# Fitting a nanobody to the helical face of a RelE/ParE toxin

A glutamine sat in the middle of this binding site, a polar side chain on a helix with greasy residues beside it and charged ones farther out. It belonged to the target, a RelE/ParE family toxin from a Rhizobiaceae toxin-antitoxin system. The binder was a 125-residue nanobody. All structures and binding effects described here were computed, and none was measured in a laboratory.

Target sequence: MKYTVRLSVAAQRDIDALVDYLVVHAGEPVAQAYIDRLQTFLKGFQSFPKRGTVRSEIRDGLRIVGFERSLSIAFTVKGETVYILRVMSGGQELRLYDE

Starting nanobody: EVQLVESGGGVVQPGRSLRLSCAASGFSFSDFWMHWVRQAPGKGLEWIGNINDDGTTYYNPSLKSLVTISRDDSTNTLYLQMNSLRAEDTAIYYCARTSWLLQRSPGDIGRAISWGKGTLVTVSS

Predicted starting complex, target first:
Amino acid sequence: MKYTVRLSVAAQRDIDALVDYLVVHAGEPVAQAYIDRLQTFLKGFQSFPKRGTVRSEIRDGLRIVGFERSLSIAFTVKGETVYILRVMSGGQELRLYDE
Amino acid sequence: EVQLVESGGGVVQPGRSLRLSCAASGFSFSDFWMHWVRQAPGKGLEWIGNINDDGTTYYNPSLKSLVTISRDDSTNTLYLQMNSLRAEDTAIYYCARTSWLLQRSPGDIGRAISWGKGTLVTVSS
Repeated sequence: MKYTVRLSVAAQRDIDALVDYLVVHAGEPVAQAYIDRLQTFLKGFQSFPKRGTVRSEIRDGLRIVGFERSLSIAFTVKGETVYILRVMSGGQELRLYDE
Repeated sequence: EVQLVESGGGVVQPGRSLRLSCAASGFSFSDFWMHWVRQAPGKGLEWIGNINDDGTTYYNPSLKSLVTISRDDSTNTLYLQMNSLRAEDTAIYYCARTSWLLQRSPGDIGRAISWGKGTLVTVSS
């Protein structure tokens, strides 16, 4: 079974900021390679969506998974869709505004 | 090293068809969205269309009836078929790759992360 992976607006903004940061501080080749790896990781949700740690105490159905010890990715699985809610650096506390 | 190399350009007469190729290497071609973009002399970039990793295509509405984009993941090659060529189709044609993470809509190339050097198509009597 193949899941659809969708990014929330907040997750899109998180990724845009990450790219801007990486380009400024590490240059475009490093940013490109990092985004290539992140894309591959997130595409894995199409086949294996129920990963990470369940954090239902924060929000019903919420899951959090790490990427390369640098990002925390907050997501939910509803039906055949994985919703990526946030992509955050480090161990920052998750905030789900208007969600 | 990521490389995109376009080929198949040249001088063609109006009304003829032409197929361009883009040979890709240095990345997992099947995982990325690929685009064709052109630039006519003295003009800005014009998006032609894209093909995503599952083969779904989306085209510039003004060009939709004249072009077809395809990909061959077994040879890491992107194709652009152009039909009924006109003088205004004279341009340098580029292929580009993007990540779906950075694409916000089908017609928005966004932050293309790799570009080819282009191939010139001249449509002339």

Numbering ran sequentially along each chain, with no antibody scheme applied, making that glutamine Q39. In each round, a script made substitutions in the reference, the best design up to that point.

## CDR3 and the charged rim

Round 1 paired R104->W with R111->G in the binder's CDR3 loop, and predicted binding was weaker than for the starting reference. R104 had formed a salt bridge with target D16 and lain against target Q12, hydrogen bonding to its backbone. R111 had bridged to target D20 and touched V19. The variant could not be placed reliably, so its contacts were unknown, but removing both positive charges probably left this acidic patch without partners.

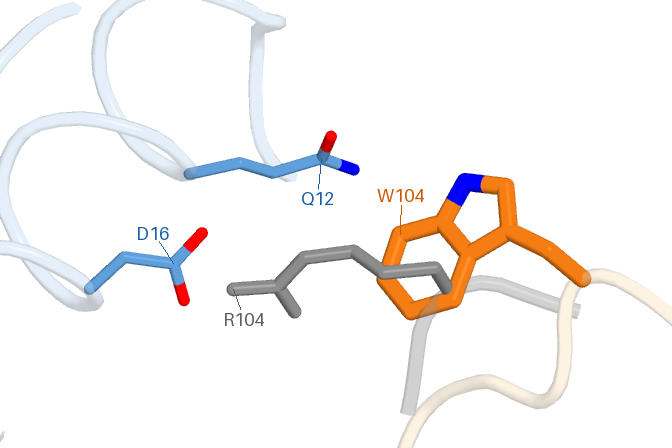
R104->W near target Q12 and D16, overlaid on the earlier pose, with the old side chain gray, the new one orange and target residues blue. Throughout, dashed lines are the polar contacts of just the one model drawn; the text follows the consensus of the predictions, so the two can differ.

Round 2 tried W100->T, also in CDR3, and the model rated the binder likely looser than the reference. The tryptophan had spread across target V5 and L7 on a strand and Q39, L42 and K43 on a helix, while its backbone hydrogen bonded to Q39. No dependable arrangement emerged with threonine, which was presumably too small to cover the same surface.

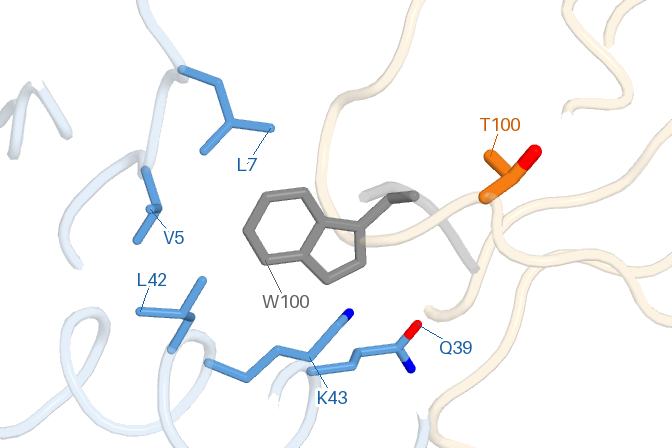
W100->T overlaid on the earlier pose, with target V5, L7, Q39, L42 and K43.

After R97->F and R104->I in round 3, the binder showed a predicted loss in affinity relative to the reference. These CDR3 arginines had paired with target D36 and D16, respectively. The new binding geometry was uncertain, but neither hydrophobic replacement could supply a salt bridge, and either might have caused the loss.

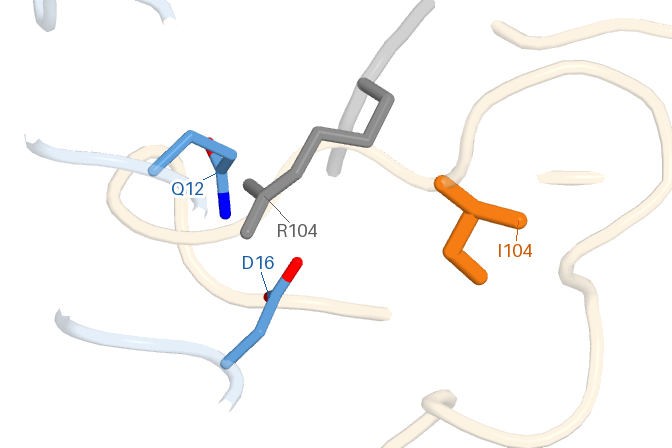
R104->I beside target Q12 and D16.

## The loops around Q39

In round 4, the form carrying S99->R and L101->Y in CDR3 was predicted to perform worse than the reference. S99 had hydrogen bonded to target Q39, and L101 had nestled among target L7, I15, L38, Q39 and L42. The model did not settle on a placement. Larger side chains may have crowded this area, and tyrosine's hydroxyl may have suited the mostly nonpolar pocket poorly.

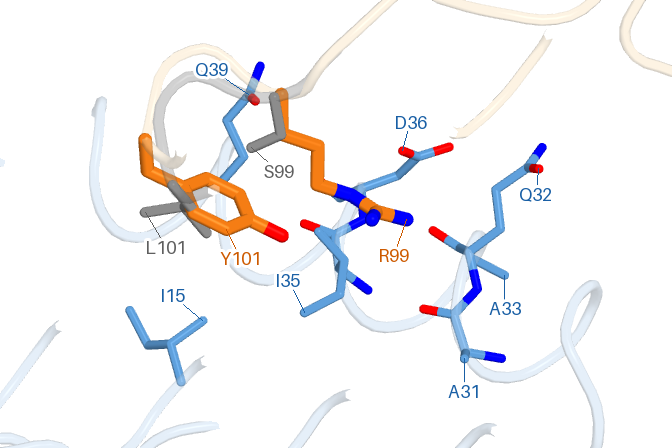
L101->Y and S99->R overlaid on the earlier pose, with target residues including I15, Q32, I35, D36 and Q39.

With D53->I and R104->G included in round 5, the binder was expected to underperform the reference. D53, in CDR2, had formed a salt bridge with target K43, while R104 had held target Q12 and D16. The variant's position was unresolved. Losing charge pairs on both sides of the site was a plausible cause, though their separate costs were unknown.

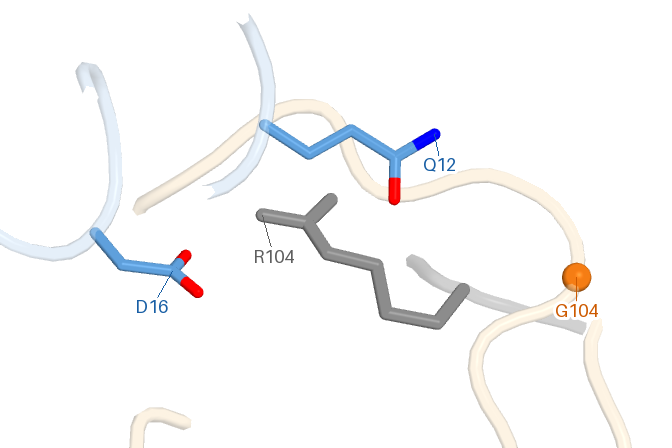
R104->G beside target Q12 and D16.

Computed affinity after round 6, which combined F32->L in CDR1 with L102->S in CDR3, stood below that of the reference. F32 had rested against target D36 and Q39, whereas L102 had only grazed target I15, D16, V19 and I35. There was no trustworthy complex to inspect, but both substitutions reduced nonpolar surface and may have loosened the fit. The starting design remained the reference.

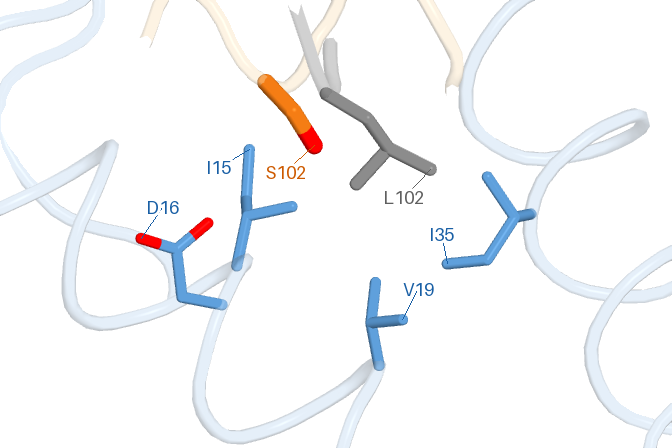
L102->S near target I15, D16, V19 and I35.

Round 7 set S99->P against the reference, and predicted binding was far stronger. The serine's hydrogen bond to target Q39 gave way to contact between the proline ring and target I35. Elsewhere, binder D31 gained a hydrogen bond to target T40 and a salt bridge with K43, and binder W100 gained a hydrogen bond to the Q39 backbone while losing touch with target L7.

Besides offering a nonpolar ring to the isoleucine, proline may have restricted the loop to a favorable shape. This variant became the reference.

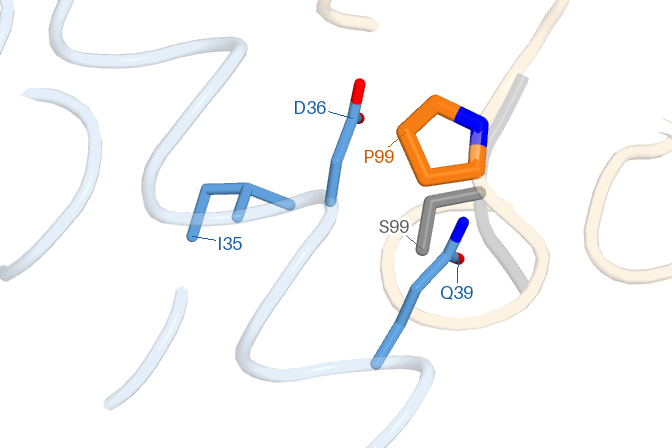
S99->P with target I35, D36 and Q39.

## The Q32 edge and the hydrophobic pocket

Round 8 introduced I113->L near the end of CDR3, leaving a modelled binder likely looser than the reference. Isoleucine had only brushed target Q32, while leucine leaned on Q32 and I35 and hydrogen bonded to Q32 through its own backbone. However, the hydrogen bonds from binder D31 to target T40 and from binder W100 to the Q39 backbone disappeared, as did binder L101's contact with target L7. A closer fit at the edge may have disturbed the center.

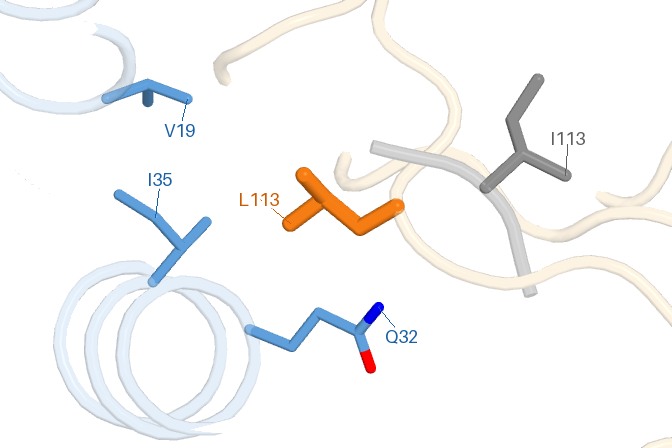
I113->L with target V19, Q32 and I35.

After P99->S and L101->W in round 9, the binder showed a large predicted loss in affinity against the reference. P99 had touched target I35, and L101 had occupied the pocket lined by target L7, I15, L38 and L42. The variant found no convincing placement. Undoing the proline could have explained much of the drop, so the cost of the bulky tryptophan was unclear.

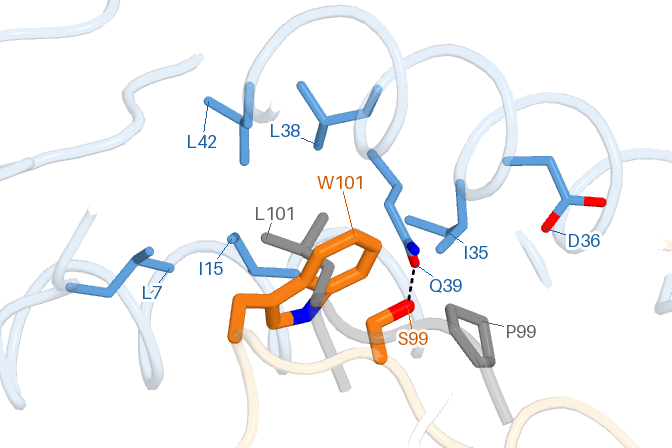
L101->W and P99->S with target L7, I15, I35, D36, L38, Q39 and L42.

In round 10, the L101->F form performed worse than the reference in the model. Phenylalanine kept leucine's pocket neighbors and added target I35, but the position's backbone hydrogen bond to Q39 vanished. Binder D31 also lost its bond to target T40, binder W100 its bond to the Q39 backbone, and binder F32 its contact with target D36. New contacts between binder R111 and target D16 did not compensate. The larger ring seemed to fit at the expense of its surroundings.

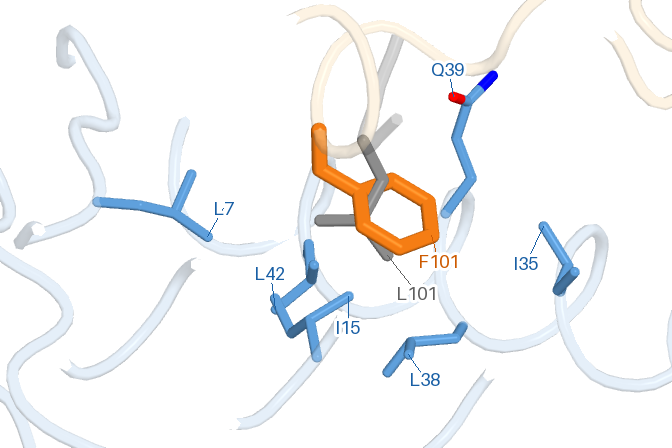
L101->F among target L7, I15, I35, L38, Q39 and L42.

## K43, I35 and the helix between them

Carrying D53->S and P99->V in round 11, the binder was expected to fall far short of the reference. D53 had paired with target K43 and P99 had met target I35, but their replacements could not be located with confidence. Serine lacked the charge, and valine, though nonpolar, lacked proline's ring and backbone constraint. Either difference could have mattered.

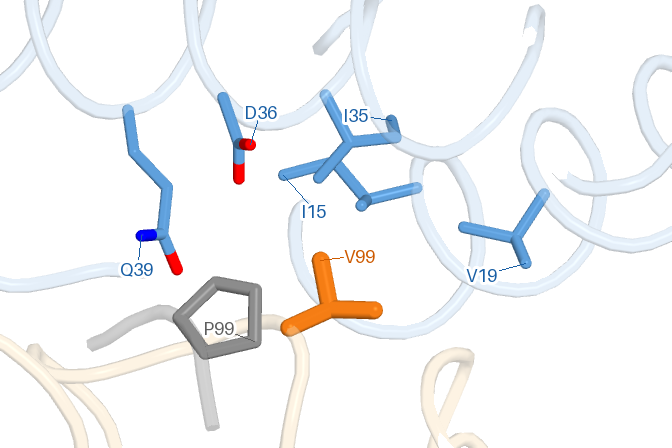
P99->V with target I15, V19, I35, D36 and Q39.

Round 12 combined D31->Y in CDR1, D54->G in CDR2 and G110->R in CDR3, and predicted affinity stood above that of the reference. D31 had made polar links to target Q39, T40 and K43, whereas tyrosine lay against T40 and K43, plausibly using the carbon-rich parts of those side chains. Binder positions 54 and 110 had no lasting contact with the target before or after.

Binder W100 regained target L7, binder R111 traded contact with target V19 for a salt bridge with D16, and binder F32 left target D36. No single substitution could be credited, and all three passed into the new reference.

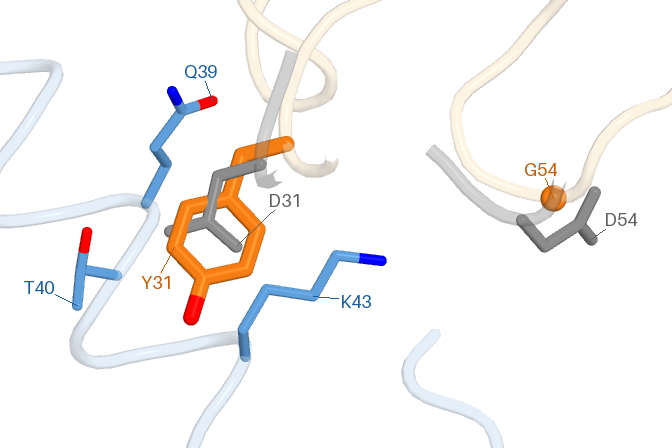
D31->Y and D54->G with target Q39, T40 and K43.

Round 13 compared Y31->D plus I113->L with the reference, and computed binding was weaker. Aspartate replaced tyrosine's contact with target T40 and K43 with a salt bridge to K43, while leucine, like the isoleucine before it, rested on target Q32. Binder R111 regained target V19 but lost its bridge to D16. Because I113->L had already been unfavorable alone, this result did not establish the tyrosine's worth.

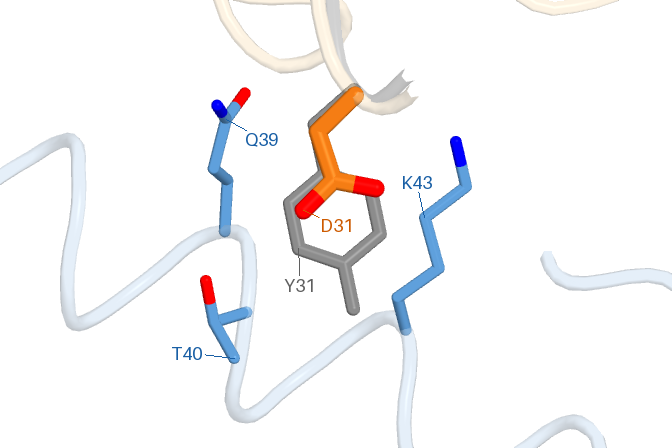
Y31->D with target Q39, T40 and K43.

Round 14 brought P99->Y and I113->S, and the model judged the binder likely tighter than the reference. Where proline had reached only target I35, tyrosine stretched along Q32, I35, D36 and Q39 and hydrogen bonded to D36. Serine at 113 kept just a glancing contact with target Q32. Binder W100 picked up target V5 but lost its bond to the Q39 backbone, and binder L101 exchanged target L7 and L42 for I35.

Broader coverage of the helix may have outweighed proline's rigidity, perhaps with the small serine making room near Q32. The two were carried forward together as the reference.

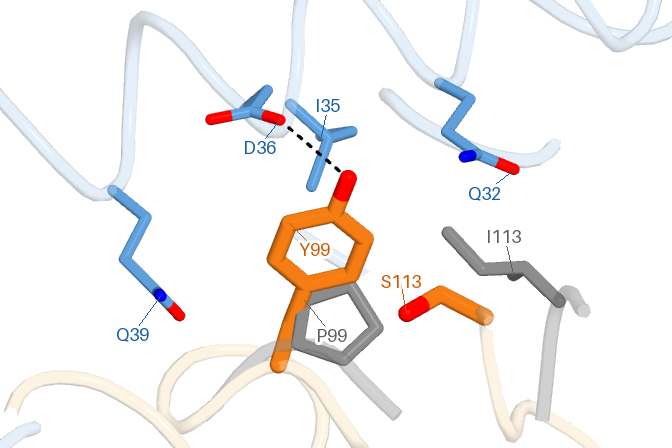
P99->Y and I113->S with target Q32, I35, D36 and Q39.

## The center and the acidic patch

After Y31->H, Y99->D and R111->K in round 15, the binder showed a steep predicted drop in affinity from the reference. Y31 had covered target T40 and K43, Y99 had bonded to target D36, and R111 had bridged target D16 and D20. No reliable complex emerged. Aspartate at 99 removed a ring and might have repelled D36, although the smaller histidine and lysine's more compact charged group could also have contributed.

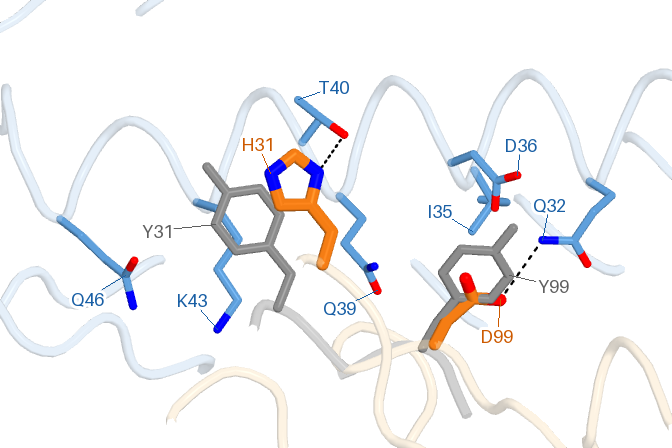
Y99->D and Y31->H with target Q32, I35, D36, Q39, T40, K43 and Q46.

In round 16, the form with W100->L, L101->T and R104->K was predicted to perform far worse than the reference. W100 had spanned the target's strand and helix, L101 had sat against target I35, L38 and Q39, and R104 had engaged target Q12 and D16. The new contacts could not be determined. Shrinking the hydrophobic center was a plausible cause, and lysine kept arginine's charge without its broad hydrogen-bonding group.

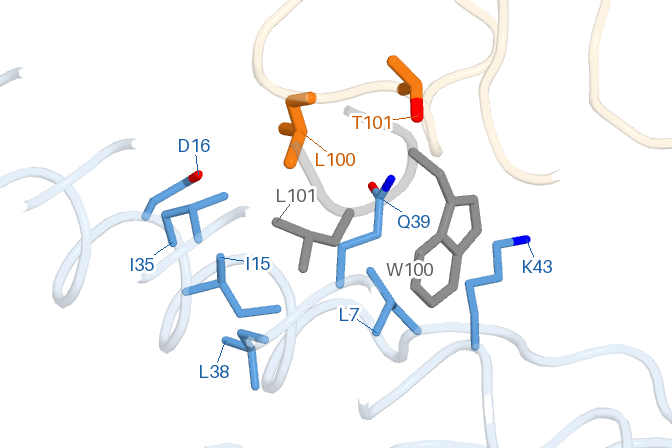
W100->L and L101->T overlaid on the earlier pose, with target L7, I15, D16, I35, L38, Q39 and K43.

## The whole interface

The best design came from round 14 and ranked far above the start in predicted binding. It differed from the starting nanobody by D31->Y, D54->G, S99->Y, G110->R and I113->S, and its interface was modelled with confidence.

Final nanobody: EVQLVESGGGVVQPGRSLRLSCAASGFSFSYFWMHWVRQAPGKGLEWIGNINDGGTTYYNPSLKSLVTISRDDSTNTLYLQMNSLRAEDTAIYYCARTYWLLQRSPGDIRRASSWGKGTLVTVSS

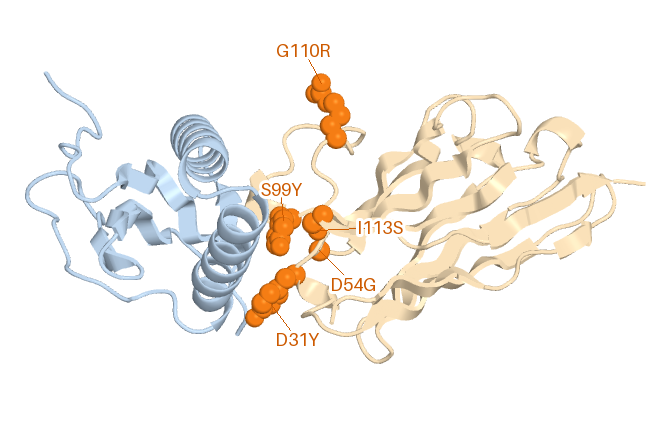
The final complex, with the target pale blue, the binder pale orange and side chains that differ from the start as orange spheres.

The predictions favored a CDR3 core gathered around target Q39. This meant a broad tryptophan at binder position 100 and a leucine at 101, both hydrogen bonding to Q39 through their backbones, with L102 alongside against target I35. At 99, they favored a ring against I35, either proline or, better still, tyrosine accompanied by serine at 113.

Around that core, the favored designs matched the target's charges, with binder R104 and R111 facing the acidic D16 and D20 patch and binder D53 facing K43. A tyrosine at binder position 31 covered target T40 and K43. The evidence for these outer positions was softer, since each changed only in combination with others.

The clearest things to avoid, each predicted to weaken binding on its own, were shrinking W100 to threonine, enlarging L101 to phenylalanine and placing leucine at 113. Combined substitutions also argued against a charged side chain at 99 and against stripping the rim of its salt bridges.